Exploring a minibinder against the flagellar assembly factor FliW

The target is FliW from Syntrophus aciditrophicus: MKISTTRFGMIEISESDIILMRRGILGFEESKKYALLYQDVKNPFLWFQSLDDGATAFVVIDPFLLQPYYQPELNDDTLEKLEIDNPEDVALMVIVSIRSNPVLLTANLRAPIVINAAKKKACQVVLEDSRFPIRYDILKNREFLLGGHCYEISATAP

The starting design is a minibinder of 75 residues: MEKEELFKAFKELAKEKLGIDLDKFEIKYQELGEDFAMAYALWDEGGYYNLILLIYDKKNKEYFLYDFAQPIKFQ

The site on FliW is largely hydrophobic. Its strands supply W47, F58, V59, I95, I98 and L105, its loops add R7, F28, F45 and V103, and a helical stretch presents L139, R142, F144, L145 and L146. The binder meets this surface mainly with its own strands.

All structures here are computed, and every effect on binding is an estimate that no experiment has checked. Each mutant carries substitutions in the binder and is compared with the parent, meaning the best design up to that point.

What happens with L to V at position 51? This leucine, in the binder's third strand, rests against the target's I98 and V103.

Result: The predicted loss is large. Valine still meets I98 but no longer reaches V103, which suggests that the length of leucine is needed to cover this hydrophobic patch.

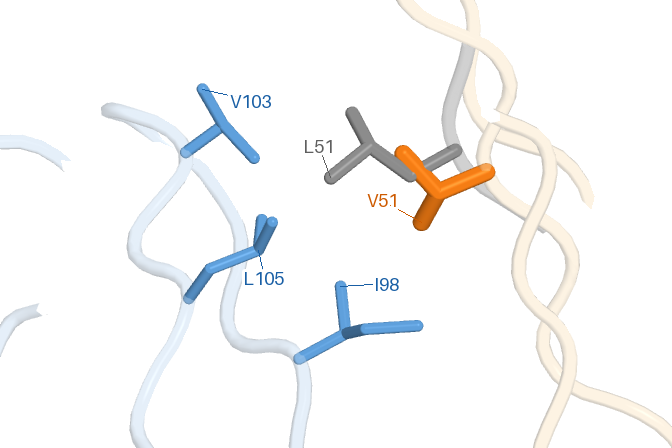
L to V at position 51, with the old side chain in gray, the new one in orange, and target residues I98, V103 and L105 in blue. Each close-up shows one of several predicted models, with close polar atoms joined by dashes; the text counts only contacts that most of the models share.

How does L to V at position 13 fare? The leucine lies in the binder's first helix and touches I153 near the end of the target chain.

Result: The mutant comes out behind in the prediction. Valine keeps the contact with I153, so that contact does not explain the outcome. One possibility is that valine, which branches close to the backbone, suits the helix less well.

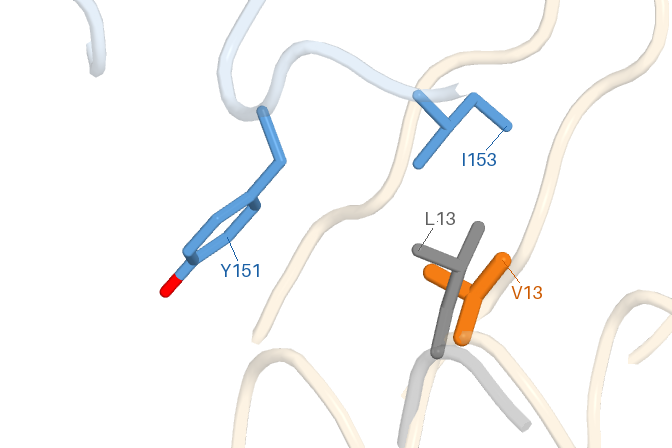
L to V at position 13, beside target residues Y151 and I153.

What does A to G at position 69 do? In the binder's fourth strand, the alanine's methyl group lies against the target's W47.

Result: Predicted affinity decreases sharply, and the binder cannot be placed reliably, so its new contacts are uncertain. Glycine removes the methyl group and makes the backbone more flexible, either of which could unsettle a strand that carries much of the interface.

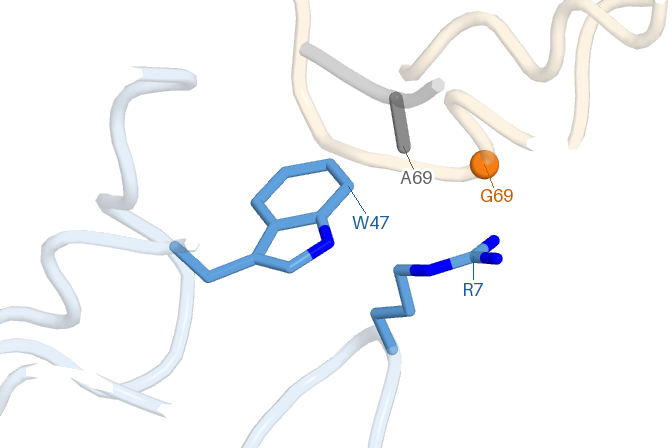
A to G at position 69, with the old binder laid onto the new pose near target residues R7 and W47.

What if L to V at position 13 is paired with E to W at position 62? The binder's L13 touches the target's I153, while E62, in the fourth strand, has no consistent partner on FliW.

Result: This mutant is a poorer predicted binder. Valine retains I153, and tryptophan spreads over the target's E152, I153 and S154. The valine substitution also loses on its own, and the added contact near the target's tail apparently fails to make up for it.

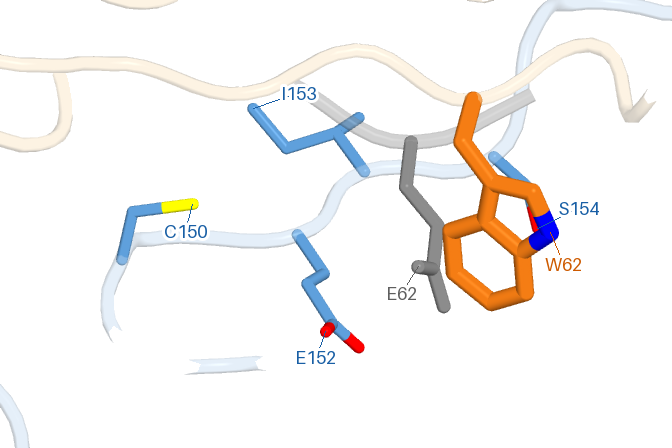
E to W at position 62, with target residues C150, E152, I153 and S154.

What follows from L to G at position 53? This leucine in the third strand only grazes the target's L139.

Result: The mutant is expected to be a much weaker binder. Glycine makes no lasting contact with FliW, but so little direct contact is lost that another cause seems likely. Leucine may brace neighboring side chains or stabilize the binder's sheet, where glycine is generally unfavorable.

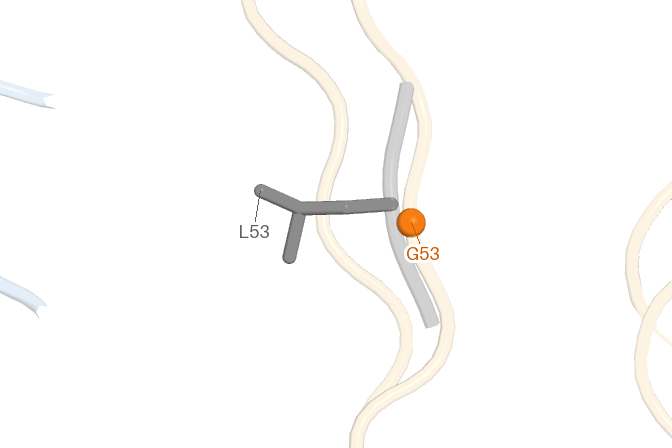
L to G at position 53, with no target residue near enough to be drawn.

How does Y to F at position 48 affect the design? The tyrosine, in the third strand, leans on the target's R7 and A55 and hydrogen bonds to the target backbone at A55 and A57.

Result: Predicted affinity is essentially unchanged, and the starting design remains the parent. Phenylalanine gives up the hydrogen bonds but contacts the target's T6, R7, A55 and A57. The ring appears sufficient here without its hydroxyl.

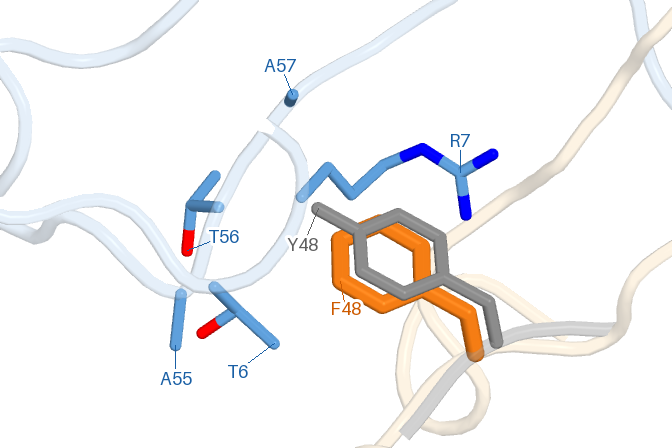
Y to F at position 48, among target residues T6, R7, A55, T56 and A57.

What about F to Y at position 64? This ring in the fourth strand sits against the target's G148 and C150.

Result: There is a predicted loss. Tyrosine keeps those partners, adds the target's L146 and H149, and hydrogen bonds to the L146 backbone. These richer contacts do not account for the outcome, although taking a hydroxyl out of water may cost more than the bond returns.

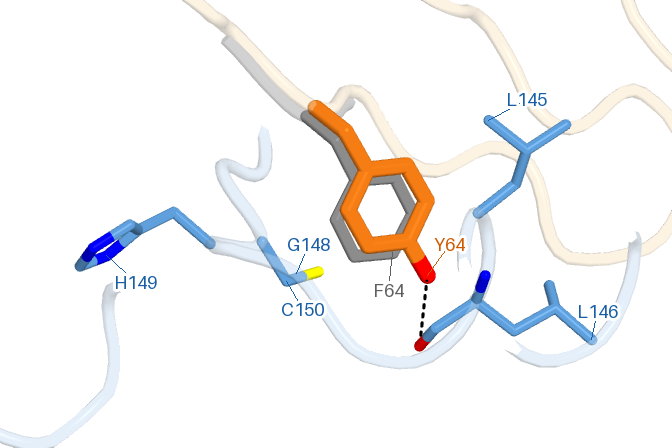
F to Y at position 64, with target residues L145, L146, G148, H149 and C150.

And F to Y at position 68? Also in the fourth strand, this phenylalanine occupies a pocket lined by the target's F45, V59, I98 and L105.

Result: The mutant comes out far behind in the prediction. Tyrosine stays in the pocket and hydrogen bonds to the backbone of the target's V96, but the binder's Y48 loses its hydrogen bonds and its Y66 leaves the target's F45. Fitting a polar group into this nonpolar space probably disturbs the surrounding interface.

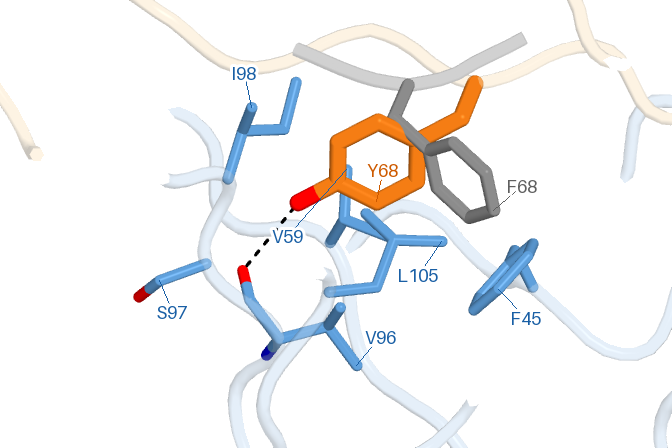
F to Y at position 68, with target residues F45, V59, V96, S97, I98 and L105.

What comes of combining Y to F at position 48 with Y to L at position 49? The binder's Y48 engages the target's R7, A55 and A57, while its strand neighbor Y49 just brushes the target's I98.

Result: Predicted affinity increases, and this mutant becomes the parent. Phenylalanine lies against the target's T6, R7, A55 and A57, the new leucine settles against I98, and the binder's L51 now reaches the target's L105. Since the phenylalanine alone is neutral, a closer hydrophobic fit at position 49 is the likely source of the gain, though it may depend on the pairing.

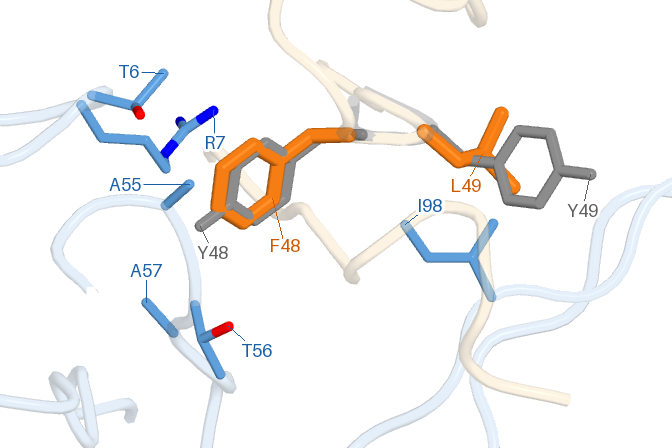
Y to F at position 48 and Y to L at position 49, with target residues T6, R7, A55, T56, A57 and I98.

How does the design respond to Y to M at position 40? The tyrosine, in the second strand, covers the target's V103.

Result: The mutant is expected to be a weaker binder. Methionine still touches V103, but the binder's L51 loses the target's L105. A broad, rigid ring may support this part of the interface better than a flexible chain.

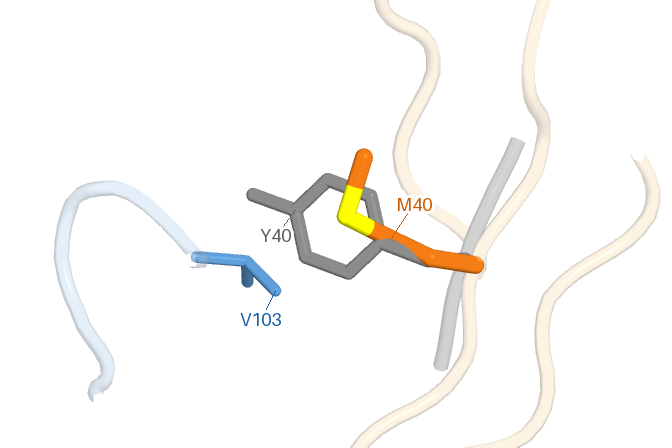
Y to M at position 40, next to target residue V103.

What is the effect of Y to I at position 66? In the parent, this tyrosine in the fourth strand contacts the target's F45, L145, C150 and Y151, with hydrogen bonds to the backbone of L145 and Y151.

Result: A large predicted loss follows. Isoleucine keeps only F45 and C150, and its side chain cannot hydrogen bond. The position probably needs tyrosine's reach, its hydroxyl or both.

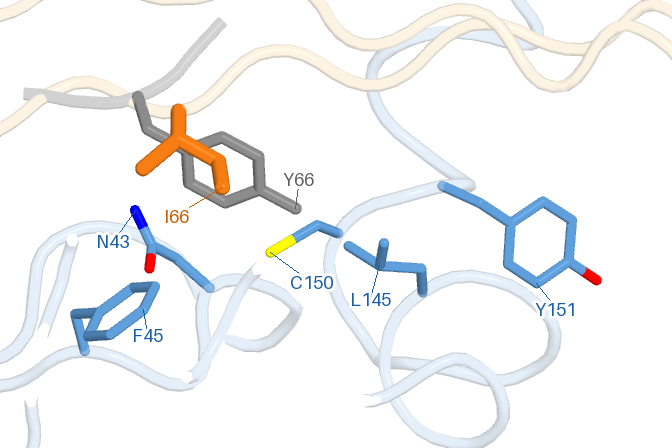
Y to I at position 66, with target residues N43, F45, L145, C150 and Y151.

Where does L to V at position 65 lead? This leucine, in the fourth strand, touches the target's I153.

Result: The mutant is a better predicted binder and becomes the parent. Valine has no persistent contact with FliW, while the binder's F64 picks up the target's G147 and its Y66 picks up the target's F144. Valine favors strand conformations, so it may help indirectly by positioning these neighbors.

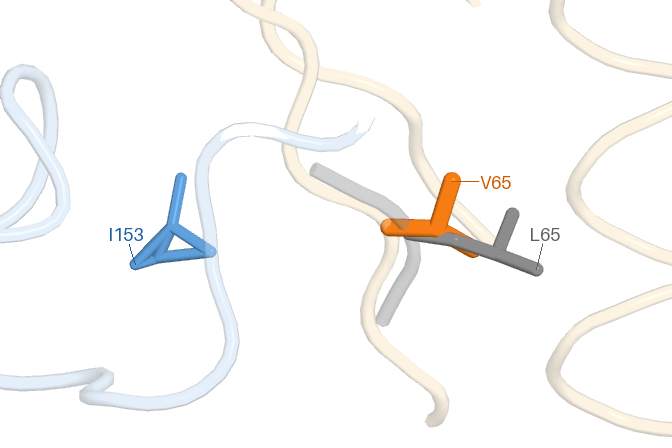
L to V at position 65, with target residue I153.

What happens with F to L at position 68? The parent's ring is surrounded by the target's F45, V59, V96, I98 and L105.

Result: The two designs are about level in the prediction, and the parent is retained. Leucine holds on to F45, V59 and L105 but lets go of V96 and I98. The pocket seems to tolerate a smaller nonpolar side chain much more readily than an added hydroxyl.

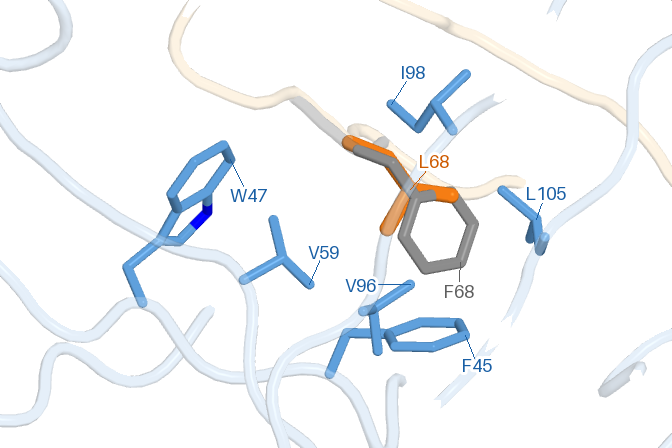
F to L at position 68, with target residues F45, W47, V59, V96, I98 and L105.

How does E to I at position 12 turn out? This glutamate in the first helix has no regular contact with the target.

Result: Predicted affinity decreases. Isoleucine touches P158 at the very end of FliW, while the binder's M38, I55 and F64 lose the target's L139, L145 and L146, respectively. Contact with the tip of the chain may be a poor exchange for contact with the helical stretch.

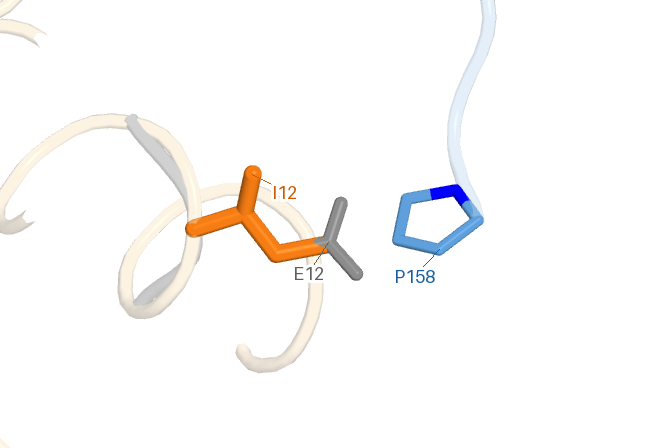
E to I at position 12, beside target residue P158.

What if F to L at position 68 comes with A to G at position 69? The phenylalanine fills the pocket of target residues F45, V59, V96, I98 and L105, and the alanine meets the target's R7 and W47.

Result: The pair comes out behind in the prediction. Leucine again keeps F45, V59 and L105, and glycine makes only faint contact with the target's W47, V59 and I98. Because leucine alone is neutral in this parent, glycine is the probable cause, in keeping with its earlier loss.

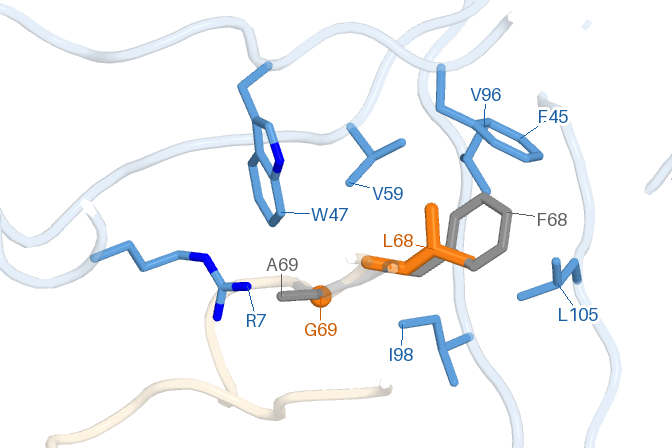
F to L at position 68 and A to G at position 69, with target residues R7, F45, W47, V59, V96, I98 and L105.

How do F to Y at position 64 and I to L at position 72 fare together? The binder's F64 now contacts the target's L146, G147 and I153, whereas its I72 sits in a loop without a stable partner on FliW.

Result: There is no clear predicted gain or loss, so the parent stays. Tyrosine keeps L146 and G147 and hydrogen bonds to the target's H149 and the L146 backbone, while leucine remains unengaged. The earlier penalty for this tyrosine is not seen, perhaps because of the different parent or the second substitution, but neither mutant shows a benefit from its hydrogen bonding.

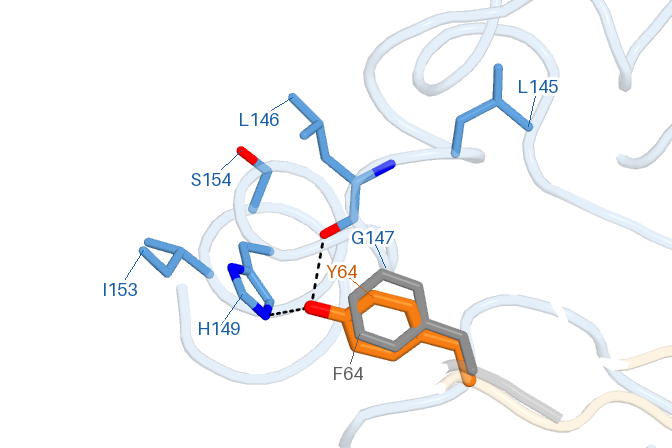
F to Y at position 64, with target residues L145, L146, G147, H149, I153 and S154.

What does Q to K at position 30 do? This glutamine, in the first strand, hydrogen bonds to the backbone of the target's V103.

Result: The mutant comes out slightly ahead in the prediction and becomes the parent. Lysine loses the hydrogen bond and only skims V103, so the contacts leave this small gain unexplained.

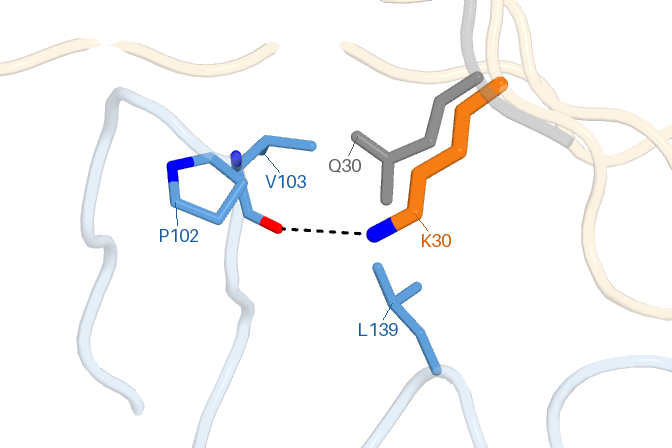
Q to K at position 30, with target residues P102, V103 and L139.

The best design overall carries Q to K at position 30, Y to F at position 48, Y to L at position 49 and L to V at position 65. It is expected to be a much stronger binder than the starting design, and its interface is modeled with confidence.

Its sequence is: MEKEELFKAFKELAKEKLGIDLDKFEIKYKELGEDFAMAYALWDEGGFLNLILLIYDKKNKEYFVYDFAQPIKFQ

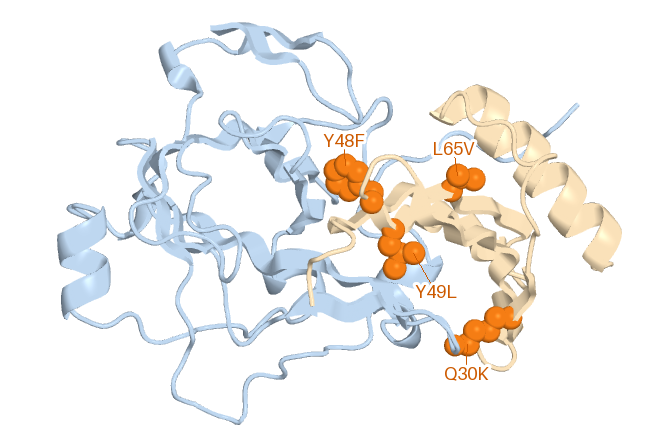
The whole final complex, with the target in pale blue, the binder in pale orange, and the side chains that differ from the start as orange spheres.

What, then, does FliW want from a binder? The predictions favor a sheet with a mostly nonpolar face, centered on the third and fourth strands. Binder position 68 suits phenylalanine or leucine in the pocket around the target's F45, V59 and L105. On either side, tyrosine is favored at 66, against the target's F45 and F144, and alanine at 69, against the target's R7 and W47. Leucines at 49 and 51 cover the target's I98, position 48 accepts either aromatic ring tried, and tyrosine is preferred to methionine at 40. Leucine at 53 and valine at 65 are favored despite little direct contact, possibly as support for the sheet, and lysine has a slight edge at 30.

Around this core, the final model places the binder's P71 and F74 against the target's F28 and F58, and the binder's F36, M38, I55 and F64 along the target's helical stretch. The binder's D35 and D67 form salt bridges with the target's R142 and R7, respectively, though no mutant tests their value.

The predictions argue against glycine at 53 or 69, shorter branched side chains at 13, 51 or 66, and a hydroxyl at 68. They also give no reason to pursue extra hydrogen bonds at 64 or new hydrophobic contacts with the target's tail.